Mutational trials of a minibinder against RimI

The target was the ribosomal protein S18 acetylase RimI from Flavobacteriaceae, possibly a single domain of it.

Target sequence: MKVEITDFRENDRERLQQIYFEVRNTTFTWLPQDSIDITSFNKDTEGEYILVARAGKKIVGFASVWLQDGFLHHLYISNQYQRKGIGTMLLNKVIENADYDLTLKCLKQNDLGINFYLKSGWEAVSEGISNEGEYILFKYHISR

Starting sequence of the 75-residue minibinder: MRRRRRYRRLASSSPARTGHSPQVTVEDPDGRTATVAPSGNVYLSVDGRRRLAPLDQQEPATLDEAEALAERVLA

The two are predicted to dock like this:
């Protein structure tokens, strides 16, 4: 399966909304299901820089970055395409484009996410509590 | 006055959207600044260099909380 990472295009939006809804409902199973709807993607990514993963004509994942903060806000892979290295490809593209250290927050209940970021070279540097729960703050050092 | 930590607010803004922290930048008498970013991250700036202040914390919900957090980093 050949996957390409491209910039966001407006005609991608509907599919990214579906992926966002699908993954949040499967990842945040400890939260009430009525906290996420299919249009939340638009509000939650407003003003962010978005990279899209494509397998041929299929959109299979995305990353969303708040550039001013160097903050990787979202990294979402469609359930059917997980464990195929797509998350790593998206991360590598985000890192390649970065001019300074990046951060992200991963909920403590997201064991798979935590293991993924540790394996991908991110450092756990502190913990916090958000309205979605306890999280680990991860940092990725950019050597330049 | 010499021992007193006087902080001044250089910049502030309300959260742009749900889930973001109020932004604030605070300066101490020595010219160091601390900034609470929309992500809730706190950055300390000294001599023109910015670095993340990795603090265990409850994310601030109000501007007063964000300012207190920034002052704590400077203290």
């Amino acid at each position: 399966m050949k996957v390409e990472i491209t910039d966001f295009r407006e005609n991608d939006r509907e599919r990214l909304q579906q992926i966002y809804f699908e993954v949040r409902n499967t990842t945040f199973t400890w939260l009430p299901q009525d906290s996420i709807d299919i249009t939340s993607f638009n509000k939650d990514t407003e003003g962010e820089y978005i990279l899209v993963a494509r397998a041929g004509k299929k959109i299979v994942g995305f990353a969303s970055v708040w550039l001013q903060d160097g903050f990787l806000h979202h990294l979402y892979i469609s359930n059917q395409y997980q464990r195929k290295g797509i998350g790593t490809m998206l991360l590598n593209k985000v890192i390649e484009n970065a001019d300074y250290d990046l951060t992200l927050k991963c909920l403590k209940q997201n064991d798979l996410g935590i293991n993924f970021y540790l394996k991908s070279g991110w450092e756990a540097v502190s913990e916090g509590i958000s309205n979605e729960g306890e999280y680990i703050l991860f940092k990725y050092h950019i050597s330049r | 006055m010499r021992r007193r930590r006087r902080y001044r607010r250089l910049a502030s803004s309300s959260p742009a959207r749900t889930g973001h922290s109020p932004q604030v930048t605070v300066e101490d008498p020595d010219g160091r600044t601390a900034t609470v970013a929309p992500s809730g991250n706190v950055y300390l700036s000294v001599d023109g260099r910015r670095r993340l202040a990795p603090l265990d914390q409850q994310e601030p919900a109000t501007l007063d909380e964000a300012e207190a957090l920034a002052e704590r980093v400077l203290a």

The site on the target comprised a largely acidic stretch from K43 to E48, the aromatic residues W66, F71 and H73 with nearby D69, and a surface, mostly of strands, carrying T103, K105 and residues between V125 and K139. Nothing was measured experimentally; all structures and binding outcomes were computational predictions. Each variant was compared with the parent, meaning the best design up to that point.

Trial 1. The mutations were A to M at position 37 and L to T at position 52, both in binder strands. A37 had grazed target D69, and L52 had grazed target T103, V125, L137 and K139. Their effect on predicted binding was to reduce it greatly. No reliable pose emerged, so the cause remained unclear, and the starting design stayed the parent.

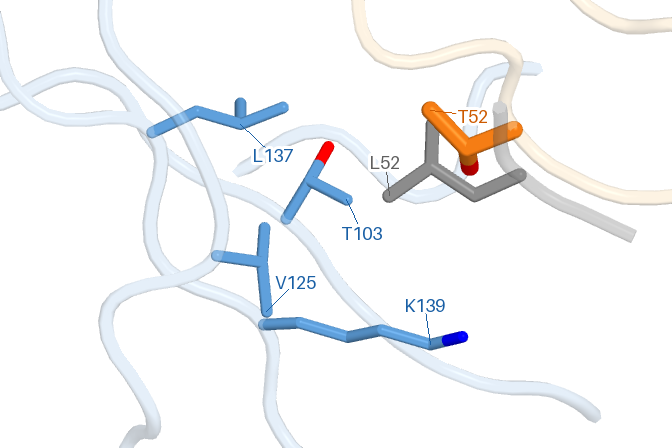
L to T at position 52, with the old side chain in gray, the new one in orange, and target T103, V125, L137 and K139 in blue. The close-ups each come from a single predicted structure, whose polar contacts are dashed; only those that persist from model to model count as bonds in the text.

Trial 2. A binder loop received D to N at position 56 and Q to T at position 58. D56 had hydrogen-bonded to the backbone of target E127, and Q58 had rested against target I129. Relative to the parent, the pair strengthened the predicted association, and both were kept. N56 retained the hydrogen bond, while T58 only brushed I129. Removing a negative charge near E127 may have helped, but neither mutation was tested alone.

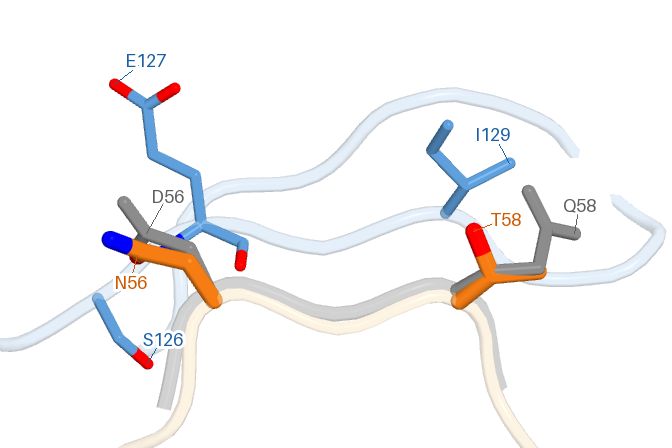
D to N at position 56 and Q to T at position 58, with target S126, E127 and I129.

Trial 3. The mutation was E to D at loop position 59. E59 had formed a salt bridge with target K105, hydrogen-bonded to Y135 and the I129 backbone, and lain against S130 and Y135. The computed verdict was an improved binder, which became the parent. D59 made the same contacts, so these did not explain the gain; a shorter side chain may lose less freedom in making them.

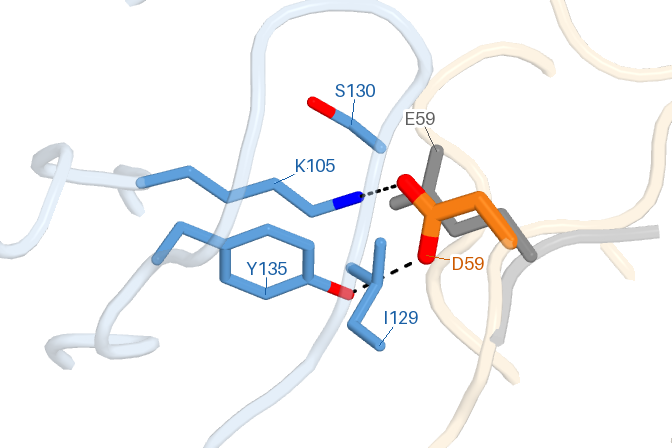
E to D at position 59, with target K105, I129, S130 and Y135.

Trial 4. Two loop residues changed, S to T at position 39 and L to V at position 55. S39 had touched target F71 and hydrogen-bonded to D69 and K105; the L55 backbone had bonded to target S126. The modelled effect was to improve binding, and both were carried forward. T39 gave up the D69 bonds but reached target W66, while V55 kept its bond. Binder Y43 now leaned on target D69, and binder R50 formed a salt bridge with it. This rearrangement may have supplied the gain.

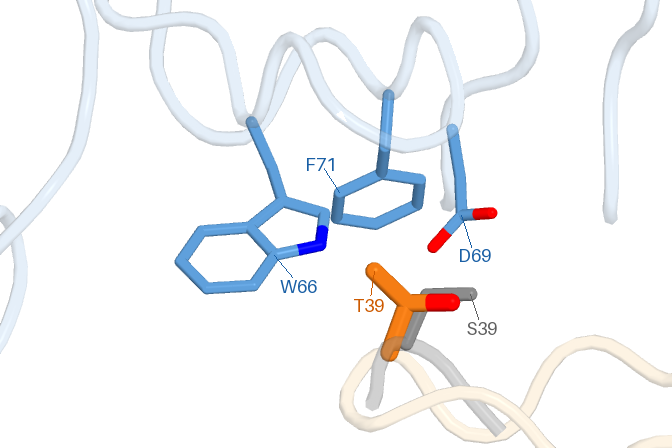
S to T at position 39, with target W66, D69 and F71.

Trial 5. The strand mutations were N to G at position 41 and R to K at position 50. N41 had hydrogen-bonded to target T103, and R50 had paired with target D69. Together they weakened the predicted association and were dropped. Neither new residue held a steady contact. Glycine has no side chain to bond with and lysine is shorter than arginine, so either loss could have mattered.

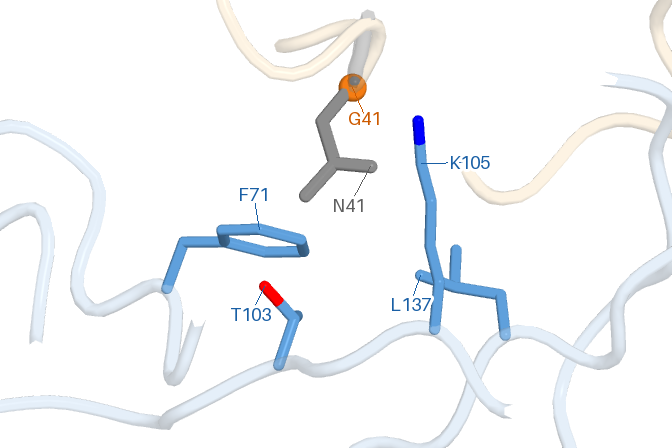
N to G at position 41, with target F71, T103, K105 and L137.

Trial 6. The mutation was Y to R at strand position 43, where tyrosine had rested on target D69 and hydrogen-bonded to its backbone. The predicted verdict was an equivalent binder, and the parent stood. R43 kept the hydrogen bond and formed a salt bridge with D69, but binder R50 lost its own. One arginine had apparently just taken over from another.

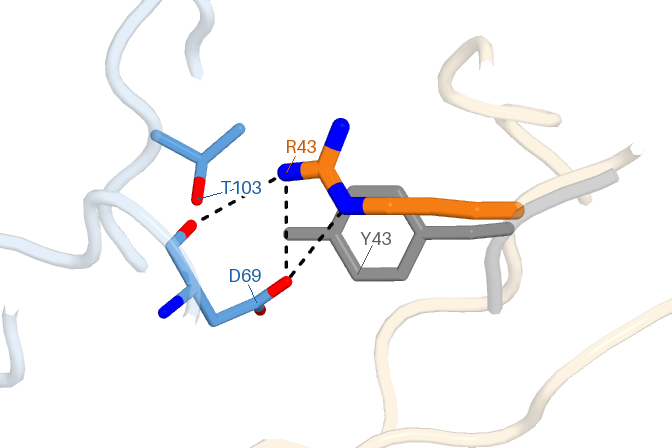
Y to R at position 43, with target D69 and T103.

Trial 7. The mutation was D to V at loop position 59, where aspartate had engaged target K105, I129, S130 and Y135. Its effect on computed binding was a large reduction, and D59 was retained. The variant could not be placed with confidence. Valine can form neither the K105 salt bridge nor a side-chain hydrogen bond to Y135, which probably accounted for the loss.

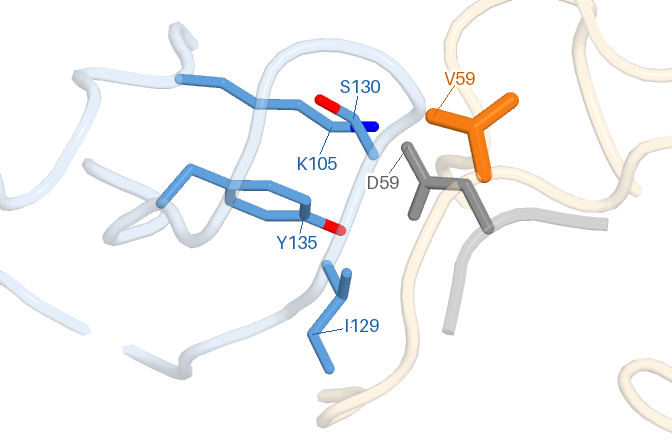
D to V at position 59, overlaid on the parent's pose, with target K105, I129, S130 and Y135.

Trial 8. The loop mutations were R to S at position 3 and R to W at position 17. R3 had made no lasting contact; R17 had formed a salt bridge with target E48 and hydrogen bonds to the K43 and D44 backbone. The pair strengthened the modelled association, giving a new parent. S3 had no steady contact either, whereas W17 lay against target D44, E48, W66 and H73 and bonded to the E46 backbone. Binder P15 reached target W66, and the backbones of binder A16 and T18 bonded to target E46 and D44, respectively. Binder T39 lost its W66 contact, and V55 its bond to target S126. The broad indole ring plausibly seated the whole loop, although this trial did not isolate it.

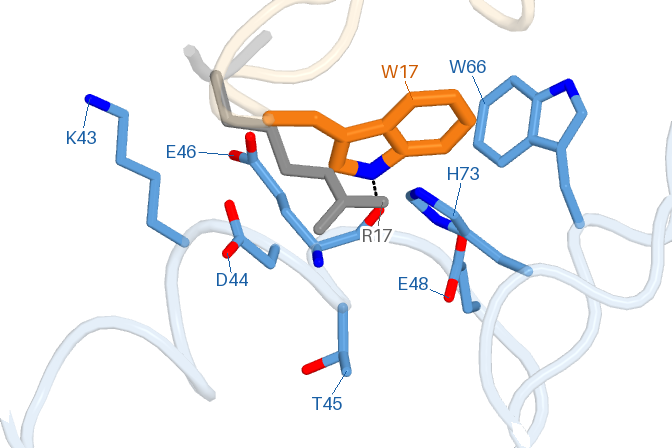
R to W at position 17, with the earlier binder overlaid on the new pose, near target D44, E46, E48, W66 and H73.

Trial 9. The same loop received P to L at position 15 and A to I at position 16. P15 had touched target E46 and W66, and the A16 backbone had bonded to E46. The predicted verdict was a severely impaired binder, which was discarded. No dependable pose was found. Added bulk, loss of proline's rigidity, or both may have unseated the loop.

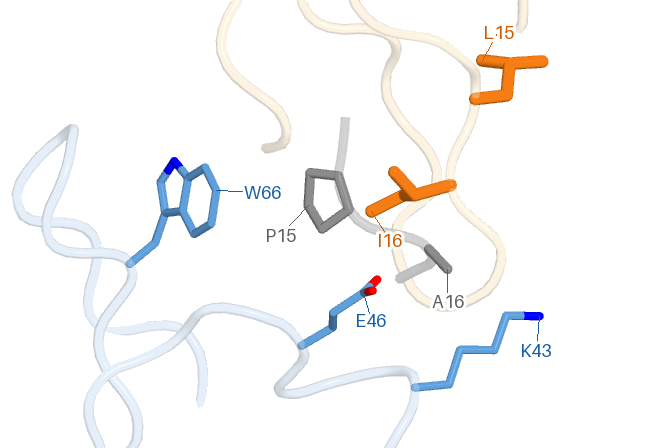
P to L at position 15 and A to I at position 16, overlaid on the parent's pose, with target K43, E46 and W66.

Trial 10. The single mutation was P to G at position 15, the loop residue resting on target E46 and W66. Its predicted effect was to reduce binding, so proline stayed. G15 made no steady contact, binder A16 and T18 lost their backbone bonds, and W17 came away from target D44. This suggested that proline both supplied contact surface and held its neighbours in place.

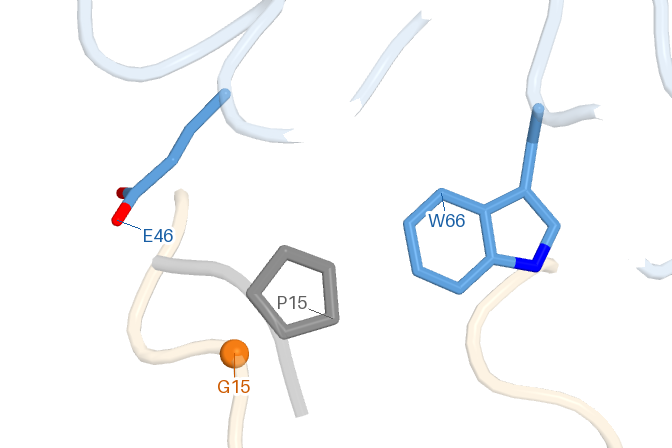
P to G at position 15, with target E46 and W66.

Trial 11. The loop mutations were P to A at position 15 and T to S at position 39. P15 had touched target E46 and W66; T39 had touched target F71 and bonded through its backbone to K105. Relative to the parent, they weakened the computed association and were not kept. S39 preserved both contacts, but A15 held none, A16 lost its bond, and W17 slipped off target D44 and E48. The resemblance to trial 10 pointed tentatively to the missing proline.

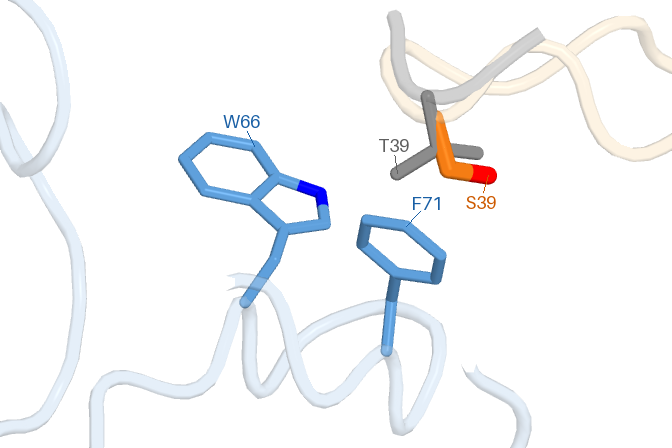
T to S at position 39, with target W66 and F71.

Trial 12. The mutations were N to Y at strand position 41 and D to S at loop position 59. N41 had bonded to target T103, and D59 to target K105, I129 and Y135. The modelled verdict was a greatly impaired binder, leaving the parent unchanged. There was no trustworthy pose to inspect. Loss of the charge at 59 would fit trial 7, though a bulky tyrosine at 41 could also have interfered.

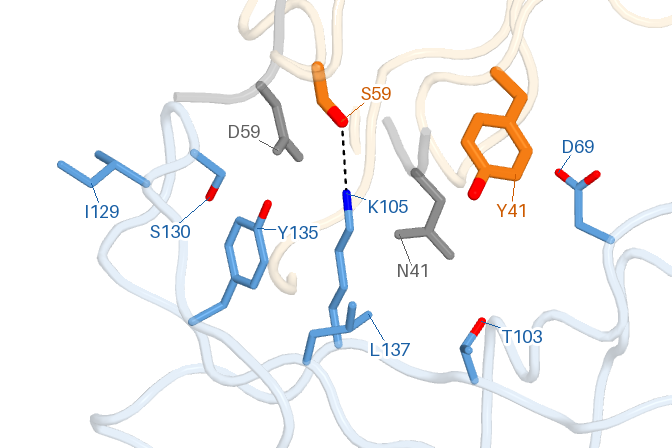
N to Y at position 41 and D to S at position 59, with target T103, K105, I129 and Y135.

Trial 13. The mutation was P to G at loop position 54, where proline had sat against target V125. The result was a sharp reduction in predicted binding, and P54 was retained. G54 had no stable contact, and the binder adopted a different pose. Proline may have both covered V125 and oriented the following loop along the target's strand.

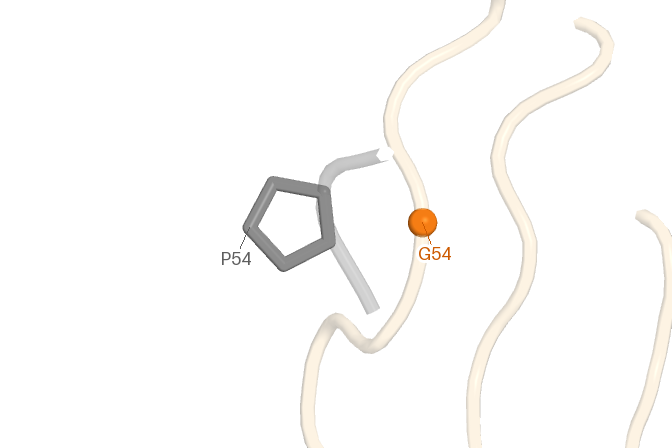
P to G at position 54, with the earlier binder overlaid on the new pose.

Trial 14. The loop mutations were W to R at position 17 and T to S at position 39. W17 had contacted target D44, E46, E48, W66 and H73, and T39 target F71 and K105. The pair weakened the predicted association and was set aside. R17 regained the E48 salt bridge and S39 its bonds to target D69, but binder P15 left W66, and A16 and T18 lost their backbone bonds. The recovered polar contacts seemed not to compensate for the loop arrangement seen with tryptophan.

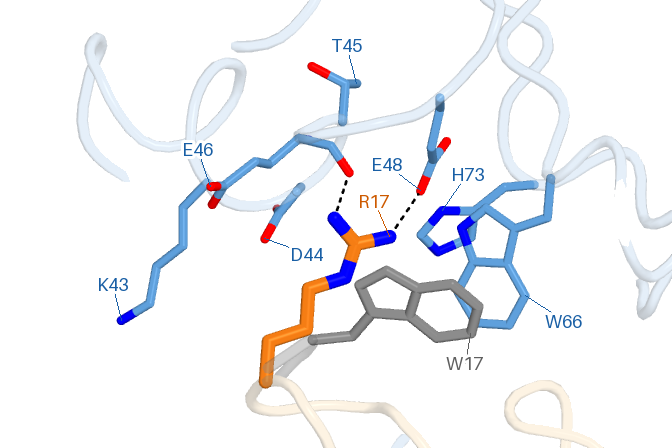
W to R at position 17, with the earlier binder overlaid on the new pose, near target D44, E46, E48, W66 and H73.

Trial 15. The mutation was Q to H at loop position 57, whose backbone had hydrogen-bonded to that of target E127 and I129. The computed verdict was an equivalent binder, and Q57 stayed. H57 made the same bonds, and the exchange was probably tolerated because they involved only the main chain.

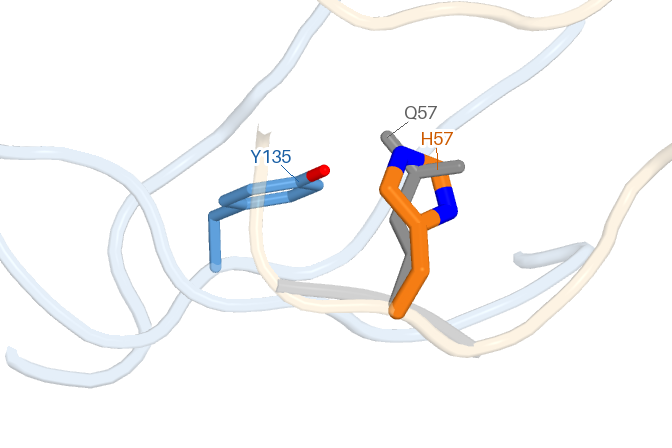
Q to H at position 57, with target Y135.

Trial 16. One binder strand received R to N at position 50 and L to K at position 52. R50 had formed a salt bridge with target D69, and L52 had nestled against target T103 and L137. The predicted effect was to reduce binding greatly, and neither was kept. The pose was too uncertain to interpret. Asparagine cannot form the salt bridge, and lysine would bring charge to a partly nonpolar patch; either might have been responsible.

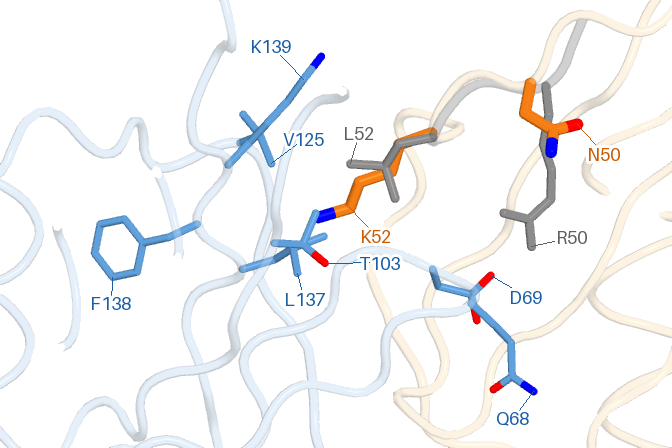
R to N at position 50 and L to K at position 52, overlaid on the parent's pose, with target D69, T103, L137 and K139.

Trial 17. The strand mutations were G to I at position 40 and L to A at position 52. G40 had skimmed target K105, and L52 had rested on target T103 and L137. Relative to the parent, they greatly weakened the modelled association and were dropped. I40 still only skimmed K105, A52 just reached T103, and binder A16, W17 and T18 lost hydrogen bonds to target E46 and D44. Crowding at 40 or lost packing at 52 may have shifted the binder.

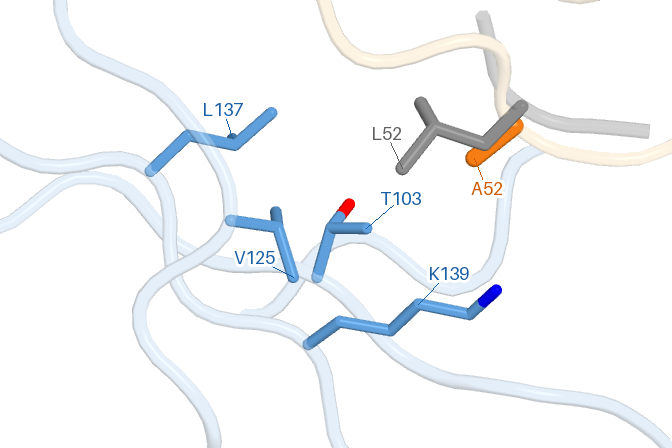
L to A at position 52, with target T103, V125, L137 and K139.

The best design was that of trial 8, with a confidently modelled interface and far better predicted binding than the start. It carried R to S at position 3, R to W at 17, S to T at 39, L to V at 55, D to N at 56, Q to T at 58 and E to D at 59.

Final sequence: MRSRRRYRRLASSSPAWTGHSPQVTVEDPDGRTATVAPTGNVYLSVDGRRRLAPVNQTDPATLDEAEALAERVLA

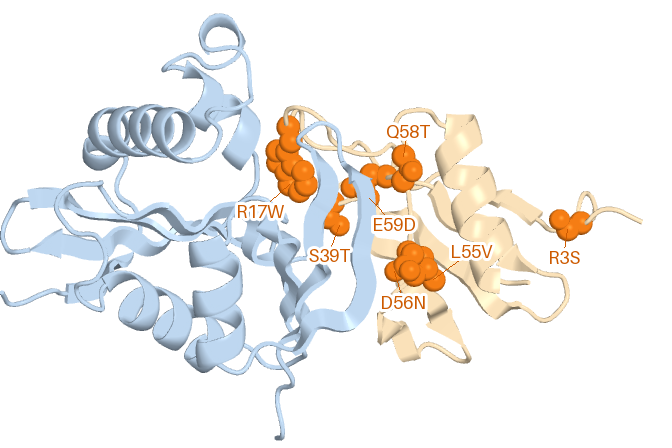
The final complex, with the target in pale blue, the binder in pale orange, and side chains that differ from the start as orange spheres.

For this target, the predictions favored a short acidic side chain at binder position 59, facing target K105 and Y135. They also favored a loop with tryptophan at 17 against target W66 and H73, and prolines at 15 and 54 against target W66 and V125, respectively. Evidence from paired mutations supported threonine at 39 by target F71, a hydrogen-bonding asparagine at 41 for target T103, and a nonpolar leucine at 52 against target L137. An arginine paired with target D69 served about equally from binder position 50 or 43, and position 57, which bonded through its backbone, accepted glutamine or histidine. The predictions disfavored removing the acid at 59 or replacing either proline and, less certainly, adding bulk at 16 or 40 or making 52 small, polar or charged.